Interviewer: How does a small protein cover a surface that mixes oily patches with arginines?

Designer: It has to shield the nonpolar groups from water without stranding the charges. Here the target is a phage head morphogenesis protein from Acinetobacter, and the binder is a helical minibinder of 77 residues. All structures and outcomes are computed, not measured.

Interviewer: The target sequence is: MNEDEIQQALIDLLTQHNAYLQRLSSSAVNELLVRFDSVTSEALGQLLQQMNDLEDAELAILMSGRYTTPTLKQIQISINDLQQSISVQLPEIMTASSVALTAYEAAYIYRIADKKAPAIDGESLYKQVKRKPYAGGQLVDQIFPNIAQHLRKKIEYVVRDGISNGQTNQQIIQRIKGTKRLKYADGLLNESRNHIDAEVRTARAHVSSVVYSDTWKALGFDYVRDVATLDGRTSLYCASIDGRIQKADGTQKKPPYHRRCRTVQVGCDETGSLSGLRPFVADGRPVRNIPKDERSGKIGQVNANETYAKWFARQDKTFQLNMLGKTRYELYKSGGFTIDKFVDPLSGTKFTIAELRQMDQQAFKELAL

The starting binder, our first incumbent, is: DDDEDELVAILIFLIRLGPPSVQEKLAKKKAKNPKDLVKNFIKVLMEEILDSDDDDDDGIEFYQNFWIGQVILKKLS

Predicted starting complex, target first:
Amino acid sequence: MNEDEIQQALIDLLTQHNAYLQRLSSSAVNELLVRFDSVTSEALGQLLQQMNDLEDAELAILMSGRYTTPTLKQIQISINDLQQSISVQLPEIMTASSVALTAYEAAYIYRIADKKAPAIDGESLYKQVKRKPYAGGQLVDQIFPNIAQHLRKKIEYVVRDGISNGQTNQQIIQRIKGTKRLKYADGLLNESRNHIDAEVRTARAHVSSVVYSDTWKALGFDYVRDVATLDGRTSLYCASIDGRIQKADGTQKKPPYHRRCRTVQVGCDETGSLSGLRPFVADGRPVRNIPKDERSGKIGQVNANETYAKWFARQDKTFQLNMLGKTRYELYKSGGFTIDKFVDPLSGTKFTIAELRQMDQQAFKELAL
Amino acid sequence: DDDEDELVAILIFLIRLGPPSVQEKLAKKKAKNPKDLVKNFIKVLMEEILDSDDDDDDGIEFYQNFWIGQVILKKLS
Repeated sequence: MNEDEIQQALIDLLTQHNAYLQRLSSSAVNELLVRFDSVTSEALGQLLQQMNDLEDAELAILMSGRYTTPTLKQIQISINDLQQSISVQLPEIMTASSVALTAYEAAYIYRIADKKAPAIDGESLYKQVKRKPYAGGQLVDQIFPNIAQHLRKKIEYVVRDGISNGQTNQQIIQRIKGTKRLKYADGLLNESRNHIDAEVRTARAHVSSVVYSDTWKALGFDYVRDVATLDGRTSLYCASIDGRIQKADGTQKKPPYHRRCRTVQVGCDETGSLSGLRPFVADGRPVRNIPKDERSGKIGQVNANETYAKWFARQDKTFQLNMLGKTRYELYKSGGFTIDKFVDPLSGTKFTIAELRQMDQQAFKELAL
Repeated sequence: DDDEDELVAILIFLIRLGPPSVQEKLAKKKAKNPKDLVKNFIKVLMEEILDSDDDDDDGIEFYQNFWIGQVILKKLS
């Protein structure tokens, strides 16, 4: 293609409304959170009314140690109805968005594989993705039932605890909803909102990971290399596995390795060699939160083959200490620990300080930890 | 040439189904040949990766497509 043909192809793309918005994770999360907020707001209004209807005699019974009254049973029914609303309505939104994503991702594979593919059925492909566990054994269909059950249990506890301790109905609702001053970050509902965001993004990364594995095979690669993000927000597990080479034979481990995982896989040969440069941010803040006059000292590129462990070893004390915390930093600098020793390679979880002490009591004694 | 045309088709497909912000930035850059287009693609994605955080929609897609672009550039060289 020449310059005019390239420019015309790019112009033609700009005039197309695309399926891009329909497959966005934030569009799916926003729609889910709008529905979550709607059903929880209705349930909290109903709960407040029912708590206001508790008679003094019922309150005395509950405060004396009895577990139920007629009005409390109605309150429990309303909390259970909230659980059912979440468990039914949110999966419907998730399914519609995920079908659009799998249709997009499948079109991508067929384009690369020279287009003899059958008609794309995003619903059928999404059903196959749902059968594959991810992020330590999770299944997509478990997300909303688990969130709903967790929220129901916490609301029931707060209501019972608040009544037995003589809290006002406003205090009880405030524990659930949170305070306006803190932008509701201190409420139970905010915890559920954060779980929805994290779980939905992780599940959609799972969809993409399955598809991109096939993309690398279509480009002629028999191996993949794990490529983590070079910054202060990367998990210790992903930092420890950065640069890992696996045969792409269907048995390889695939990201997402944990919630909010940003690790990708890149096609390579058996040497794992990558071309070009990779970006880094020597800070725990996203770039937009770094003052502009500090960015040139914190942002850069390194050889694509430089691993997180090698890059991390060259960072200053402030960065290393913020990433590891005090005890693990001392073990790293003076105790003979490398990044990979802080993580259980089987589970992918960070060893606790107690587990690390048990692994090397002498290092802890020598460092007065 | 058939291999080059295939790689360019992959690149255009990535751009077509990708974010409008990337499409708009690429349309404003001159590219004399497919190699220049892929270099521009990598550069734009680098900017987007650096501006991304954990909650941004496209961070993983930018990162994956950045690496696909690097592979395409190598194959065009």

The first mutant is A31D/P34F/V71H. Binder loop residue A31 rests on target I6, P34 in helix 3 grazes target M1 and I6, and V71 in helix 4 meets target W216 and F221. Is this likely to hurt the interaction?

Designer: Yes, a large loss is predicted, and no reliable binding arrangement emerges. Polar groups on oily patches may be responsible, but no single replacement can be blamed.

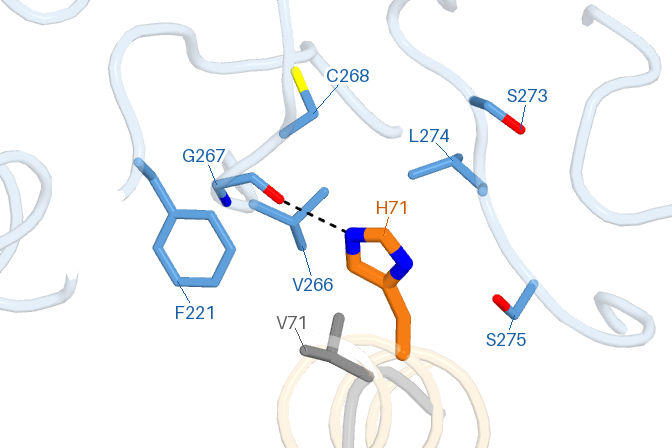
V71H near target F221, V266 and L274, with the old side chain gray, the new one orange and target residues blue. In every panel, a dashed line is a polar contact in that particular model; the discussion ignores those that don't recur across predictions.

Interviewer: In binder helix 1, F13 lies against target Y108, while R16 touches target L13 and hydrogen-bonds to Q16. Binder I49, in helix 3, brushes target P279. Can I order F13L/R16F/I49L without expecting to lose binding?

Designer: No, predicted binding drops. The mutant's placement is uncertain, so the lost ring and hydrogen bond are only possible causes.

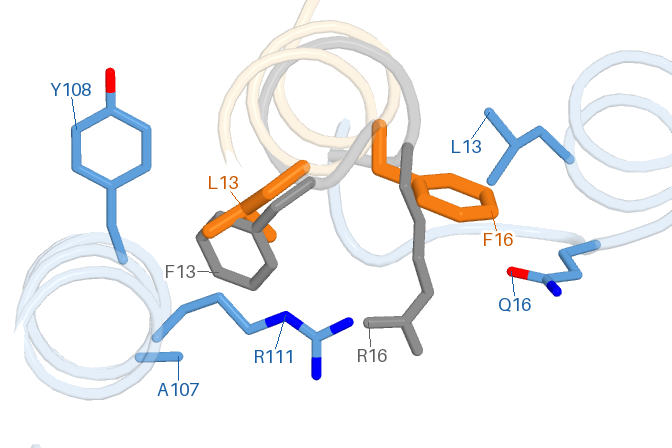
R16F and F13L, overlaid on the incumbent's pose, near target L13, Q16 and Y108.

Interviewer: Binder P20 and L26, in helix 2, contact target Y20 and L10 respectively, and loop residue D54 forms a salt bridge with target R233. Is P20L/L26Q/D54R expected to increase affinity?

Designer: No, a large decrease is expected, with no dependable fit. Charge repulsion or poorer nonpolar packing could contribute.

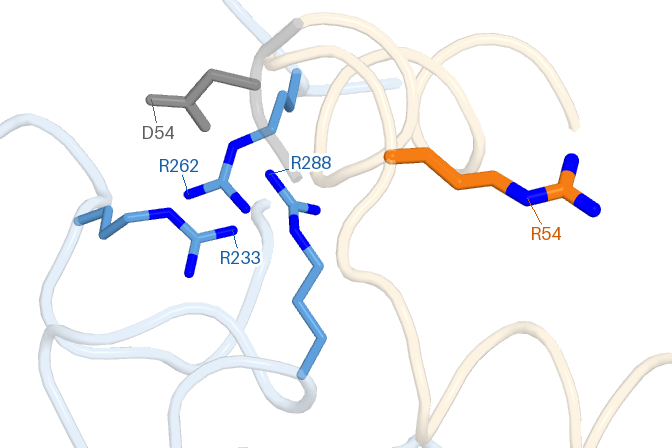
D54R, overlaid on the incumbent's pose, near target R233, R262 and R288.

Interviewer: Binder Q64, in helix 4, sits against target Y212 and V264. True or false: Q64A weakens predicted binding.

Designer: True, and greatly. The modelled complex becomes uncertain, perhaps because alanine is too short to fill that space.

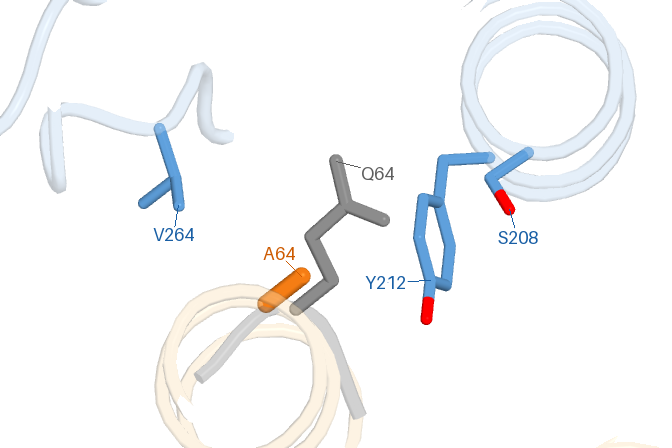
Q64A beside target S208, Y212 and V264.

Interviewer: Along the same helix, Q70 hydrogen-bonds to the backbone of target L277. Is Q70D likely to hurt?

Designer: Yes, the prediction is far worse, with no convincing placement. Aspartate is shorter, charged and unable to donate a hydrogen bond, so it probably suits that backbone poorly.

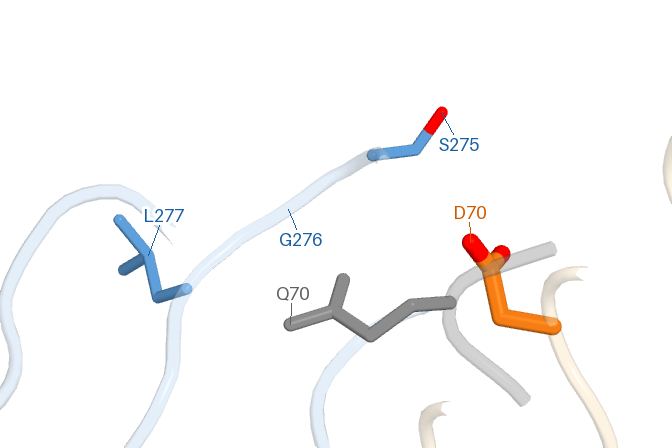
Q70D beside target S275, G276 and L277.

Interviewer: F13E/D54K/Q70V changes the binder's partners for target Y108, R233 and L277, respectively. Can I order it and expect binding to hold?

Designer: No, computed binding falls steeply, and the new contacts are uncertain. Plausibly, glutamate suits the aromatic patch badly, lysine repels arginine, and valine cannot supply the hydrogen bond, but their effects are not separated.

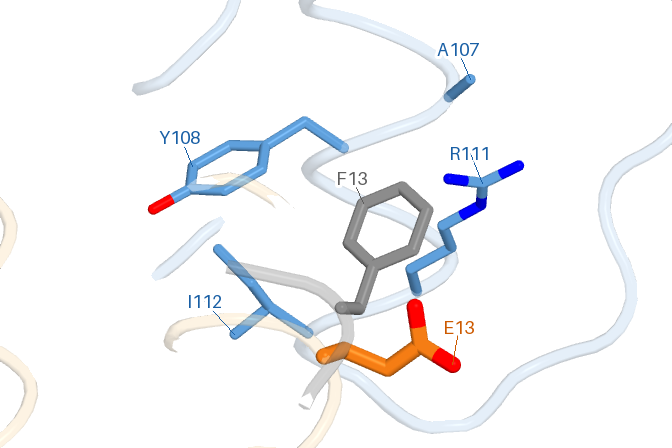
F13E near target Y108, R111 and I112.

Interviewer: Binder E61, in helix 4, only skims target R23 and Y212. Is E61Q expected to increase affinity?

Designer: Yes, an increase is expected, and this becomes the incumbent. Q61 lightly touches target L21 and Y212. Elsewhere, binder P34 settles against target M1, while binder D53 loses its packing against target R288. These contacts explain little, though a neutral amide may be easier to shield from water than a charge.

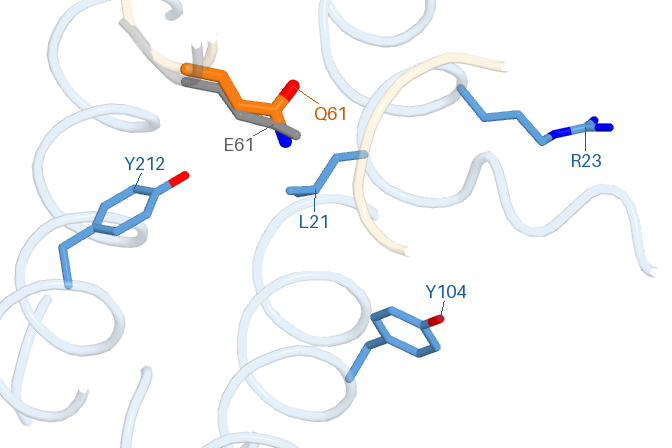
E61Q among target L21, R23, Y104 and Y212.

Interviewer: In this incumbent, helix 1 residue I12 grazes target A9, loop residue P19 has no lasting partner, and P34 touches target M1. True or false: I12V/P19A/P34I weakens predicted binding.

Designer: True, it is modelled as weaker. I34 reaches target M1 and I6, while V12 and A19 make no consistent contact. Backbone hydrogen bonds from binder A27 and K32 to target Q7 and E3 disappear. Removing the prolines may loosen the local structure.

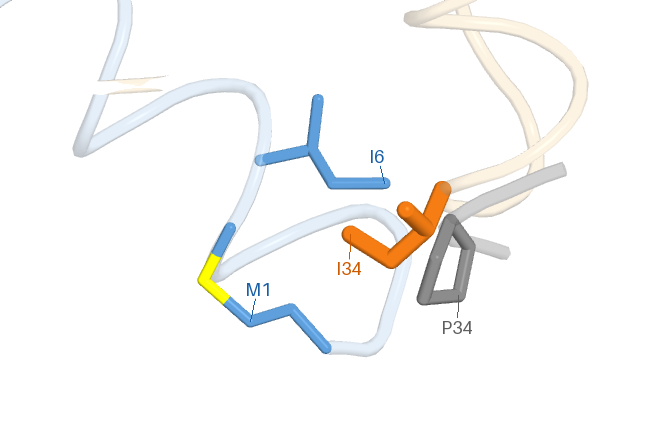
P34I beside target M1 and I6.

Interviewer: Binder I10, in helix 1, contacts target I112 and L219. In helix 4, W67 nestles among target V227, V266, L274, R278 and A304, and Q70 bonds to target L277. Is I10F/W67Y/Q70H likely to hurt?

Designer: Yes, a severe loss is predicted, without a trustworthy arrangement. The new rings may fit poorly, but the cause is unresolved.

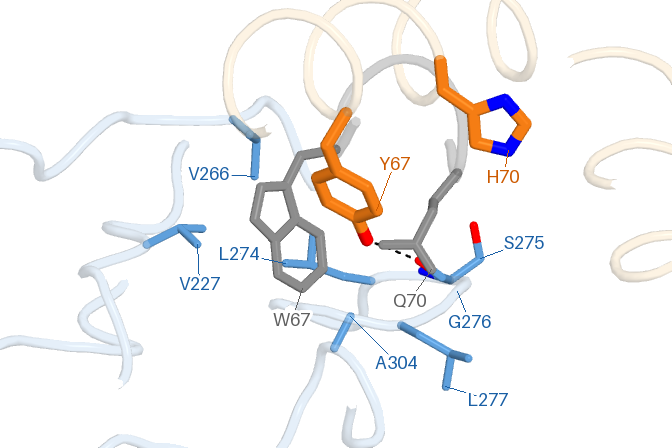
W67Y and Q70H near target V227, V266 and L277.

Interviewer: Binder A27, in helix 2, bonds through its backbone to target Q7. L37, in helix 3, covers target I6 and L10, and I68, in helix 4, meets target Y212 and W216. Can I order A27Q/L37N/I68L without expecting a loss?

Designer: No, predicted binding drops sharply, leaving no clear placement. Asparagine on an oily patch is one suspect among the three replacements.

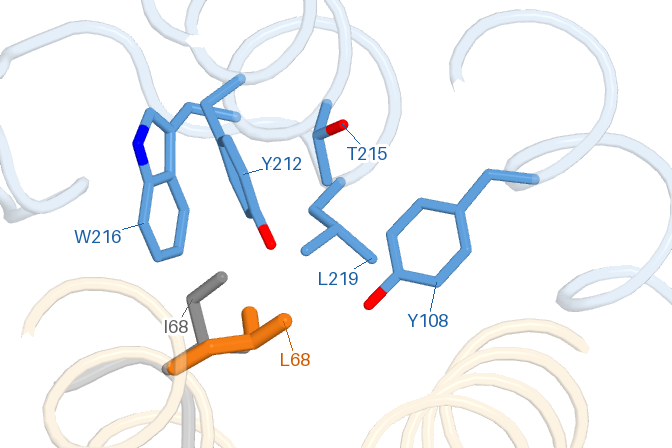
I68L near target Y212, T215 and W216.

Interviewer: Binder M46, in helix 3, touches target P279 and Q301. D57, in helix 4, contacts target S25 and forms a salt bridge with R201. Binder W67 occupies the pocket around target V227 and V266. Is M46F/D57E/W67F expected to increase affinity?

Designer: Yes, a large increase is expected, and these join E61Q in the incumbent. F46 keeps the same partners, and E57 pairs with target R204 instead. F67 lies against target W216, V227, V266 and R278. Binder F13, N65 and Q70 gain contacts with target V211, Y212 and G276, respectively, although K74 and K75 lose theirs with target S275 and F221. A smaller ring and longer acid may seat helix 4 better, but the credit belongs to the whole set.

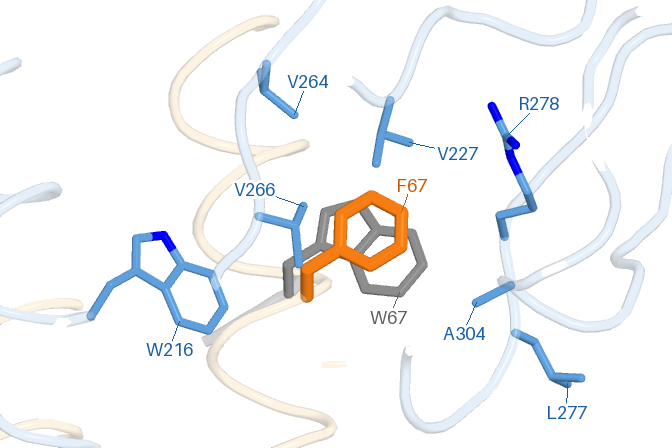
W67F among target W216, V227, V266 and R278.

Interviewer: Binder F13 now touches target Y104, Y108 and V211, F67 fills that pocket, and I72 in helix 4 brushes target L219. True or false: F13I/F67V/I72V weakens predicted binding.

Designer: True, it is modelled as much weaker, with no settled orientation. All three side chains shrink, which probably leaves gaps.

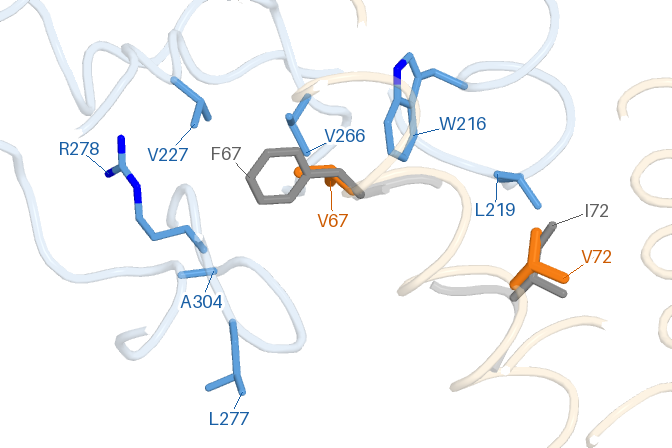
F67V and I72V, overlaid on the incumbent's pose, near target W216, L219, V227 and V266.

Interviewer: Binder R16 rests on target L13, F67 occupies its pocket, and I68 contacts target Y212, T215 and W216. Is R16F/F67Y/I68M likely to hurt?

Designer: Yes, a loss is predicted. F16 spreads across target L13, H17, Y104, E105 and Y108, but binder F13 loses target Y108, and binder I10 loses target I112. Y67 trades target W216 for V264, and M68 trades target Y212 for L219. F16 may displace its neighbours, or the tyrosine hydroxyl may suit the pocket poorly.

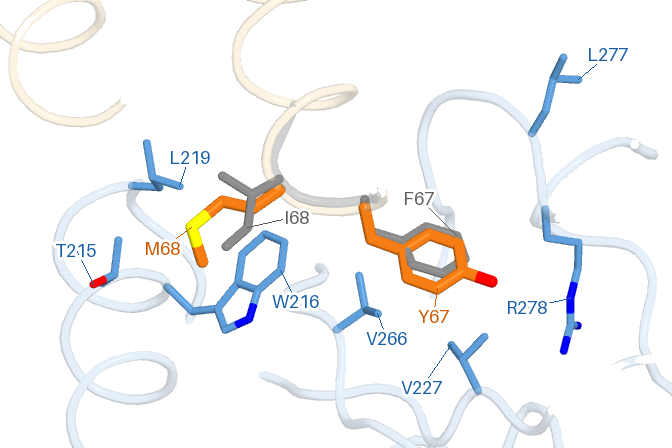
F67Y and I68M near target T215, W216, L219 and V266.

Interviewer: In this incumbent, Q64 touches target Y212 and V264 and also hydrogen-bonds to the backbone of target Q265. Can I order Q64A here and expect binding to hold?

Designer: No, predicted binding drops. Alanine keeps both packing partners but loses the hydrogen bond, and binder I10 and F13 slip off target I112 and Y108. This replacement also hurts the starting design, which lacks that bond, so glutamine's bulk probably matters too.

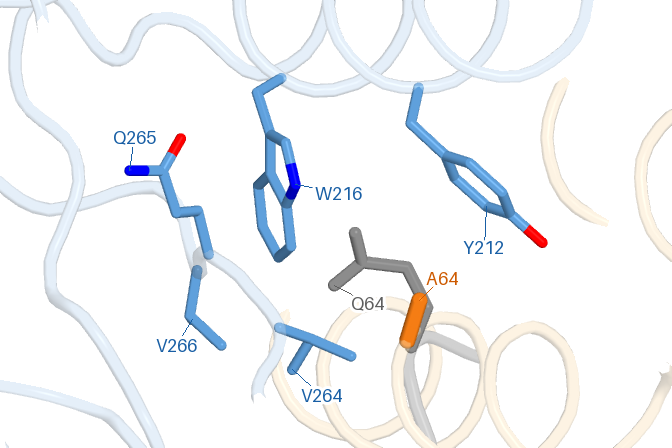
Q64A near target Y212, V264 and Q265.

Interviewer: Which design is best overall?

Designer: M46F/D57E/E61Q/W67F, which is predicted to bind far better than the start and has a confidently modelled interface. Its sequence is: DDDEDELVAILIFLIRLGPPSVQEKLAKKKAKNPKDLVKNFIKVLFEEILDSDDDDEDGIQFYQNFFIGQVILKKLS

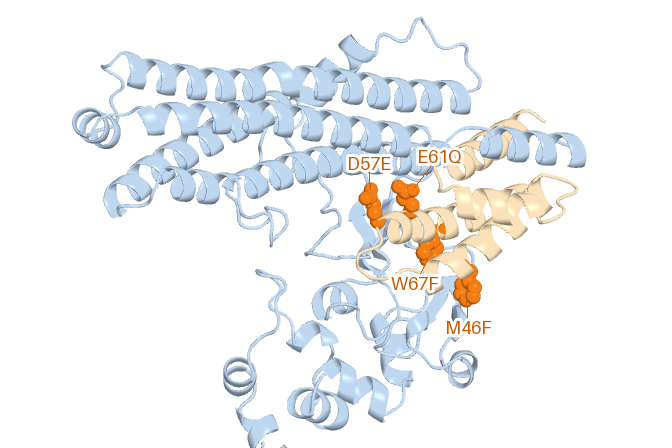
The final complex, with the target pale blue, the binder pale orange and the M46F/D57E/E61Q/W67F side chains as orange spheres.

Interviewer: What does this target want from a binder?

Designer: The predictions favor a closely packed helix 4. Binder Y63, F66, F67, I68 and V71 cover the nonpolar surface around target W216, V227 and P279. Phenylalanine at 67 is favored together with F46 and E57. The clearest individual evidence supports glutamines: at 61 over glutamate, at 64 over alanine, and at 70, beside the target backbone, over aspartate.

Around that core, acidic binder residues 53, 54, 55 and 57 meet target arginines, aromatic F13 covers target Y108, and nonpolar L26 and L37 meet the target's N-terminal helix. The predictions argue against a positive charge at binder position 54, polar groups on oily patches, and nonaromatic residues at 13 or 67, though those warnings all rest on combined replacements.